# Nanobody mutations at the surface of a GIY-YIG domain-containing protein

The surface covered by this nanobody brought together two helices of the target, a GIY-YIG domain-containing protein, along with a strand, nearby loops and both ends of the chain. Every statement here about structure or binding rests on computation rather than measurement.

Target sequence: MQPAVYILASQRNGTLYIGVTSDLVQRIYQHREHLIEGFTSRYNVTMLVWYELHPTMESAITREKQLKKWNRAWKLQLIEENNVSWQDLWFDII

Starting nanobody: QLQLVESGGGLVQPGGSLRLSCEASGFTSSTSVEYWYRQAPGKQRELVAFILSGGYIKYADSVKGRFTISRDNAKNTVYLQMNSLRPEDTAIYYCAKAEFLNLIKKRYWGKGTPVTVSS

This is the structural model for those sequences.
């Protein structure tokens, strides 16, 4: 298992979703294929724009909670720090 | 030591079948994607199929309906069943594995197994 925190977007500068997982590739695949009922499926928020690997689920969950409290401007800055073009990082992780 | 070893390639007539195997050793299963790629003479290496740790599968359009990827976790082996083979399937077939290890993504390649489809 490899804990990770991730951000999905509907498009560049679009709707954001923050999640945490123990298997990033499988979780992003499930979002992309609409295999998870909920917000990301309903609003097509499936593009992986940012992720961060963590040594433990506890560390990842703590980071996820922190990011969810951030305002939008801080989240956008975090994404653009290493992904200024808003590329779909799915192709980076497979 | 991390290794991927392909086998099962050979010469086959058009319309025939082959089953390729890729045995993995030394890998941890934290997160993995297992692939088959192929490279024809004078062409770039291209993706044929992949399988995720959860069993989700994708194929290149050129092989859909003819090739099947599968995994036997007990043997640490991934297979590629190739049916209805065509001369354009002639290539060296490589298995590959992507893994997140020590917070770093790494990709590993086998040495390849040649497949020739001709009469």
């Amino acid at each position: 298992m490899q804990p990770a925190v991730y951000i999905l977007a509907s498009q560049r500068n679009g709707t954001l979703y923050i999640g945490v997982t123990s298997d990033l590739v499988q979780r992003i695949y499930q979002h992309r294929e609409h295999l998870i009922e909920g917000f990301t499926s309903r609003y097509n928020v499936t593009m992986l724009v940012w992720y961060e690997l963590h040594p433990t689920m506890e560390s990842a969950i703590t980071r996820e909670k922190q990011l969810k409290k951030w305002n939008r401007a801080w989240k956008l800055q975090l994404i653009e720090e290493n992904n200024v073009s808003w590329q779909d990082l799915w192709f980076d992780i497979i | 030591q991390l290794q991927l070893v392909e086998s099962g390639g050979g010469l086959v007539q058009p319309g025939g079948s082959l089953r390729l195997s890729c045995e993995a050793s030394g890998f941890t299963s934290s997160t993995s994607v297992e692939y088959w790629y192929r490279q024809a003479p004078g062409k770039q290496r291209e993706l044929v199929a992949f399988i995720l740790s959860g069993g989700y599968i994708k194929y290149a359009d050129s092989v859909k309906g003819r090739f099947t990827i599968s995994r036997d976790n007990a043997k640490n082996t991934v297979y590629l069943q190739m049916n209805s083979l065509r001369p354009e399937d002639t290539a060296i077939y490589y298995c590959a594995k992507a893994e997140f290890l020590n917070l770093i993504k790494k990709r590993y390649w086998g040495k390849g197994t040649p497949v020739t489809v001709s009469s």

Numbering is sequential along each chain, not by an antibody scheme. The binder's CDR2 lay along the target helix bearing V25, Q26 and Y29. CDR3 reached from target L53 to the last residue, I94, which CDR1 also touched. All mutations were made in the binder, each time in the parent, meaning the best design so far.

## R107K

R107 in CDR3 hydrogen-bonded to the backbone of target I94. The R107K variant showed improved predicted binding and became the parent. Lysine only grazed I94, while binder K105 gained a hydrogen bond to the backbone of target I93, so the benefit may have been indirect.

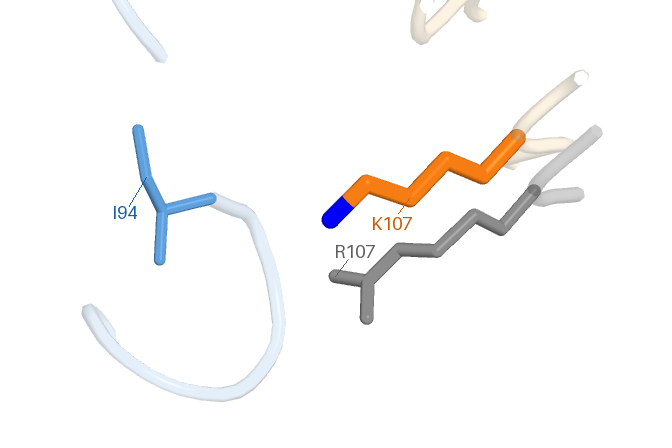
R107K beside target I94, with the old side chain gray, the new one orange and the target's residues blue. In every panel, a dashed line is a polar contact in that particular model; the description keeps to bonds found in a majority of the models.

## K105P

K105 in CDR3 hydrogen-bonded to the backbone of target D92, I93 and I94 and leaned against I93. When K105P was introduced, predicted binding weakened. The complex could not be modelled reliably, but this parent may have depended on bonds that proline cannot donate.

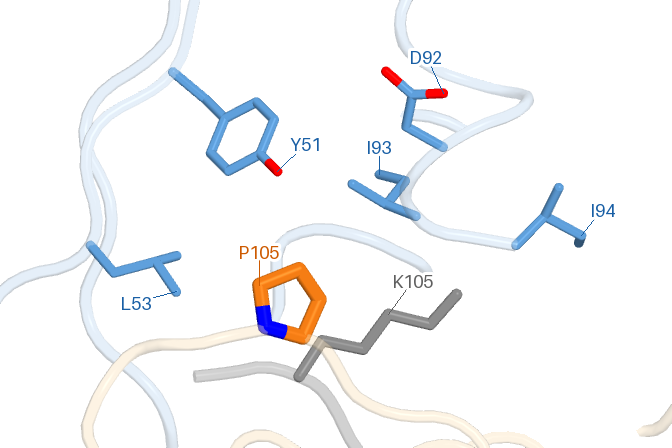
K105P with target Y51, L53, D92, I93 and I94.

## S53P

S53 in CDR2 formed hydrogen bonds with target D23 and Q26. Computed binding after S53P was far worse than the parent's. No dependable structure emerged. Proline lacks serine's hydroxyl and restricts the backbone, and either could have unsettled this polar contact.

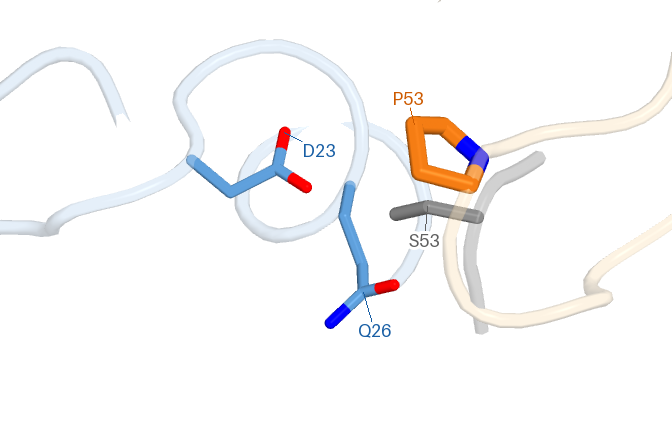
S53P beside target D23 and Q26.

## F50W

F50 in CDR2 rested against target Y29 and I94. F50W kept predicted affinity near the parent's level and was not retained. Tryptophan touched Y29 but no longer I94, suggesting that a larger ring fitted without adding anything useful.

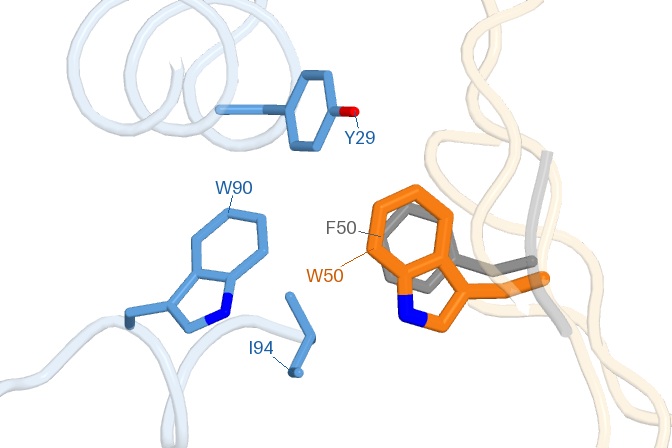
F50W with target Y29, W90 and I94.

## K105V

This mutation replaced the CDR3 lysine bonded to the backbone of target D92, I93 and I94. The computed verdict on K105V was weaker binding. Valine kept contact with I93 but made none of the hydrogen bonds, apparently with nothing in this parent to offset their loss.

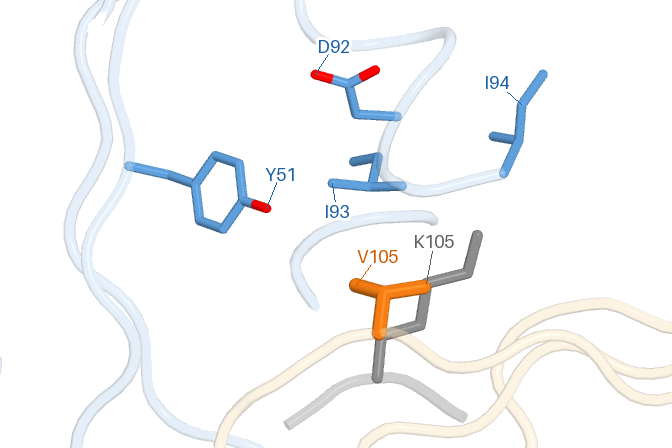
K105V with target Y51, D92, I93 and I94.

## F50W and F100L

Binder F50 touched target Y29 and I94, while F100 in CDR3 lay against target Q2, V25 and L53. The double variant showed reduced predicted binding.

W50 met target Y29 and W90, and L100 met target Q2 and L24. Binder K105 lost its bonds to target I93 and I94 but gained a salt bridge with D92. Since F50W alone had been neutral, losing the ring at position 100 was the likelier cause.

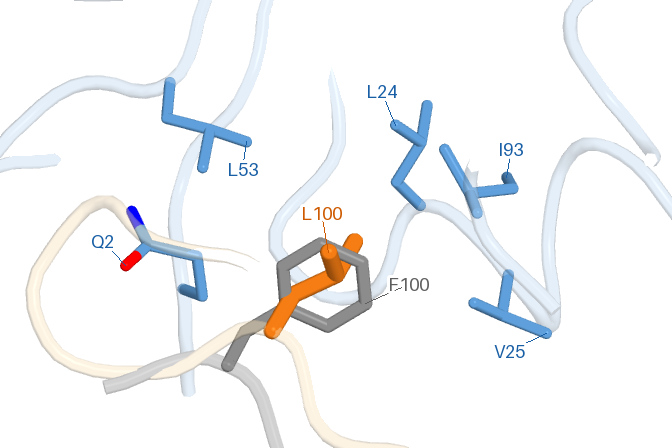
F100L with target Q2, L24, V25, L53 and I93.

## Y35K

Y35 in CDR1 sat against target I94. When Y35K was introduced, predicted binding improved, and the mutation joined R107K in the parent.

Lysine kept that contact and hydrogen-bonded to the I94 backbone. Among other shifts, binder F50 moved from target I94 to W90, and binder F100 reached target Y51. A slender, flexible side chain may have suited the target's chain end better than a ring.

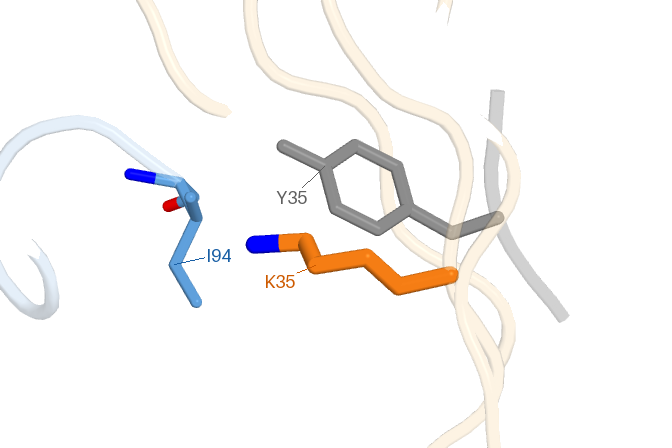
Y35K beside target I94.

## I104V

I104 in CDR3 only brushed target Q2 and L53. Modelled binding after I104V was on par with that of the parent, which was kept. Valine made the same faint contacts, so the missing methyl group probably contributed little.

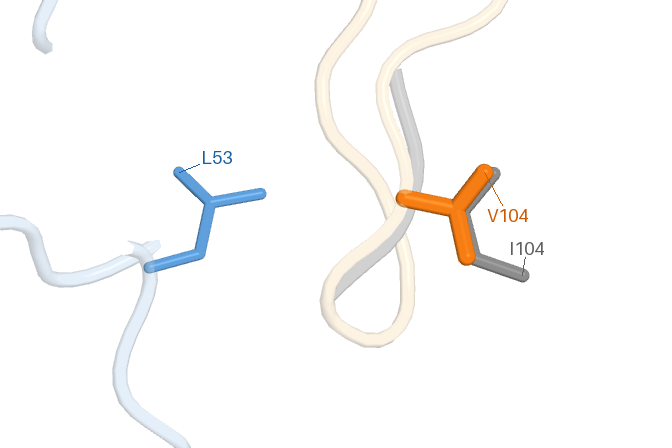
I104V near target L53.

## L52F

L52 in CDR2 nestled against target V25 and Y29. Relative to the parent, L52F sharply lowered predicted affinity. Phenylalanine touched both residues, but binder S53 and G54 lost their hydrogen bonds to target D23 and Q26, and binder Y56 lost its packing against target Q30. The bulkier ring probably displaced the loop.

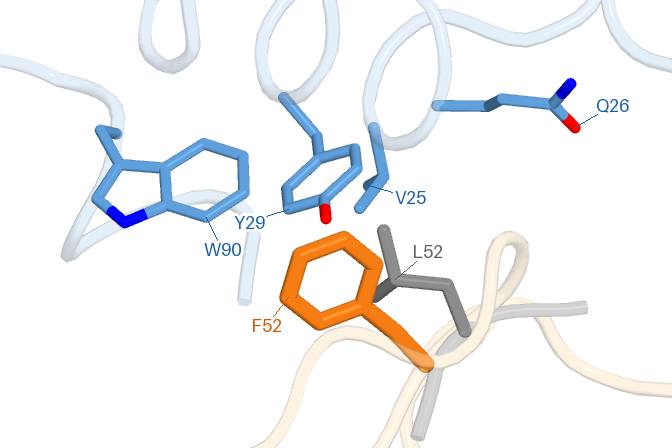
L52F with target V25, Q26, Y29 and W90.

## A98Y

A98 in CDR3 set its methyl group against target I94. For A98Y, the prediction was much weaker binding. Modelling gave no trustworthy arrangement to inspect, though tyrosine may simply have been too large for the space.

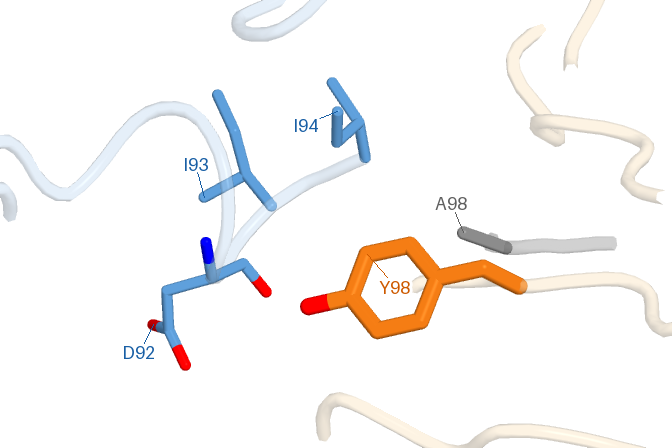
A98Y with target D92, I93 and I94.

## S32T

S32 in CDR1 contacted target V25. The S32T variant showed essentially unchanged predicted binding and was set aside. Threonine made the same contact, its extra methyl apparently neither helping nor crowding.

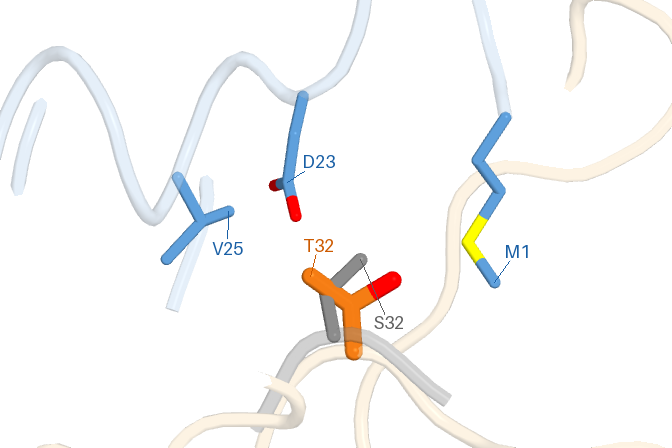
S32T with target M1, D23 and V25.

## K35M and K107N

Binder K35 touched target I94 and bonded to its backbone, while binder K107 by now bonded to the backbone of target D92 and I94. With both mutations introduced, computed binding was essentially unchanged, and the parent kept its lysines.

M35 still lay against I94, and N107 only skimmed it. Binder K105 gained a bond to that residue's backbone while losing its salt bridge with target D92. This rearrangement may have compensated for the lost bonds, though neither mutation was tested alone.

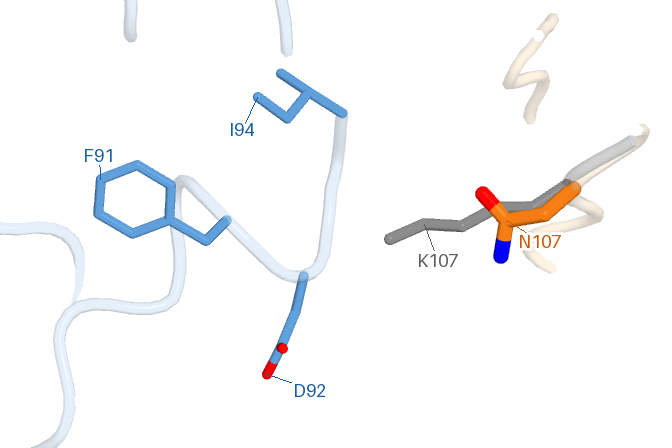
K107N with target F91, D92 and I94.

## I104V and K105P

Binder I104 lightly touched target Q2 and L53, and K105 held target D92 through packing, a salt bridge and a bond to its backbone. Predicted binding after the pair was better than the parent's, and both mutations were carried forward.

V104 grazed target L53, and P105 grazed Y51, L53 and D92. Binder F100 traded target Y51 for L24, and binder K107 settled against target D92. These contacts did not clearly explain the gain. I104V alone had been neutral and K105P unfavorable in an earlier parent, so proline may have supported a useful loop shape only alongside V104, K35 or both.

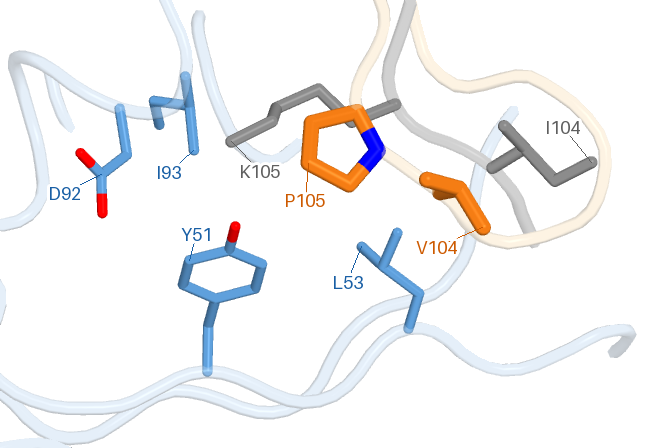
I104V and K105P with target Y51, L53, D92 and I93.

## Y56H and P105K

Y56 in CDR2 covered target Q26, Y29, Q30 and L35 and hydrogen-bonded to Q30, whereas P105 only skimmed target Y51, L53 and D92. Against the parent, the two mutations lowered expected affinity.

H56 retained only Y29, while K105 recovered its interactions with D92. The smaller ring's reduced coverage was a plausible cause, but so was removing the proline, and this design could not separate them.

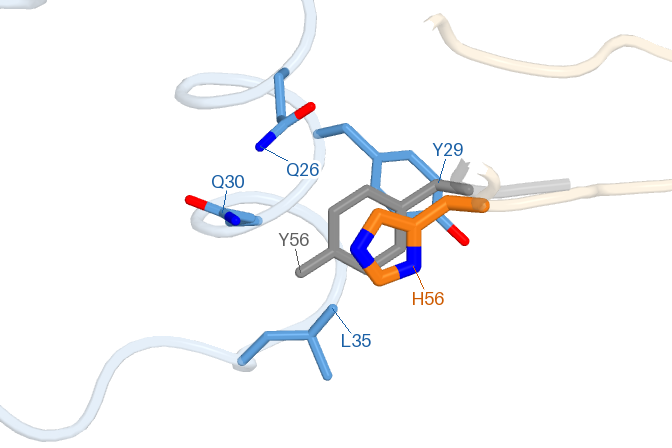
Y56H with target Q26, Y29, Q30 and L35.

## L103I

L103 in CDR3 lay across target L53, H54 and P55. The computed verdict on L103I was a large loss of binding. Isoleucine no longer reached P55, and binder A98 parted from target I94. Branching closer to the backbone may have shifted CDR3, even at the same side-chain size.

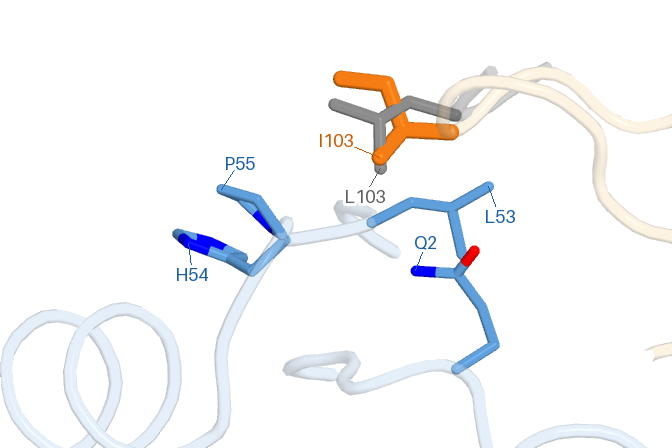
L103I with target Q2, L53, H54 and P55.

## K58H

K58 in CDR2 formed a salt bridge with target E33. The K58H variant showed about the same predicted binding and was not adopted. Histidine leaned on target Y29 instead, perhaps exchanging one modest interaction for another.

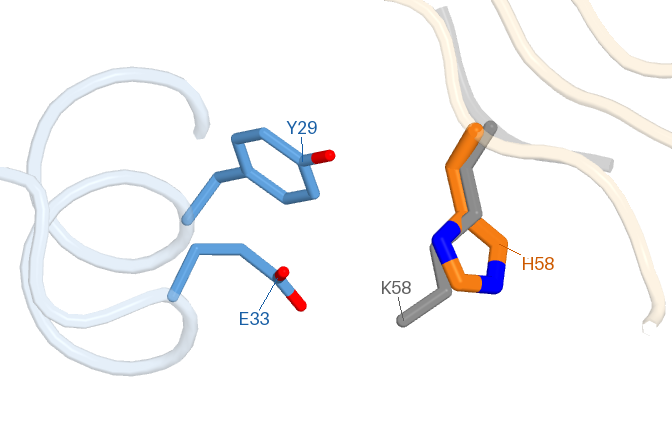
K58H with target Y29 and E33.

## F100Y

F100 in CDR3 sat among target Q2, L24, V25, L53 and I93. When F100Y was introduced, predicted binding weakened greatly. Tyrosine kept Q2 and L53 and bonded to the I93 backbone, but lost packing against L24, V25 and I93. Accommodating a hydroxyl probably pulled the ring out of its hydrophobic seat.

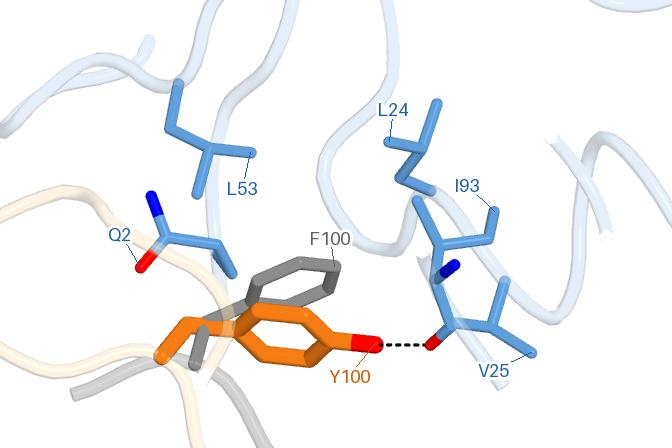
F100Y with target Q2, L24, V25, L53 and I93.

## The design with Y35K, I104V, K105P and R107K

The best design carried these four mutations. It was predicted to bind far better than the starting nanobody, with moderate confidence in the modelled interface.

Final nanobody: QLQLVESGGGLVQPGGSLRLSCEASGFTSSTSVEKWYRQAPGKQRELVAFILSGGYIKYADSVKGRFTISRDNAKNTVYLQMNSLRPEDTAIYYCAKAEFLNLVPKKYWGKGTPVTVSS

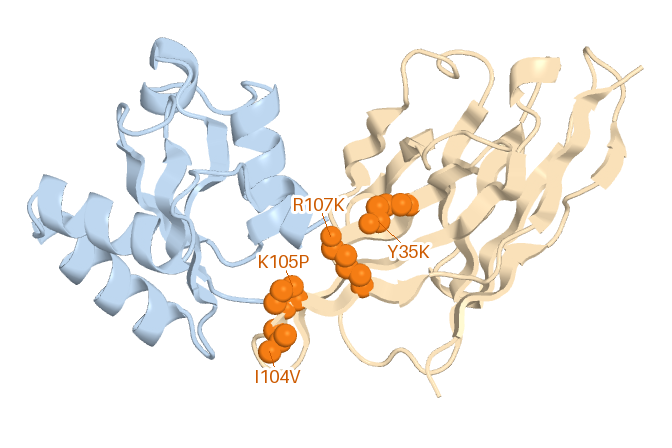
The final complex, with the target pale blue, the binder pale orange and the side chains that differ from the start as orange spheres.

## What this target wants from a binder

Along the target helix around Y29, the predictions favored a closely fitted CDR2: leucine at binder position 52, a hydrogen-bonding serine at 53 and, less certainly, tyrosine at 56. Around target L53, they favored phenylalanine at binder position 100 and leucine at 103. At the target's chain end, they favored a small residue at 98 and lysines at 35 and 107, although methionine and asparagine together did about as well.

Binder positions 32, 50, 58 and 104 tolerated the substitutions tried. Position 105 depended on context, with proline favored only in the presence of K35 and V104. The predictions argued most strongly against added bulk at 52 or 98, proline at 53, a hydroxyl on the ring at 100 and isoleucine at 103.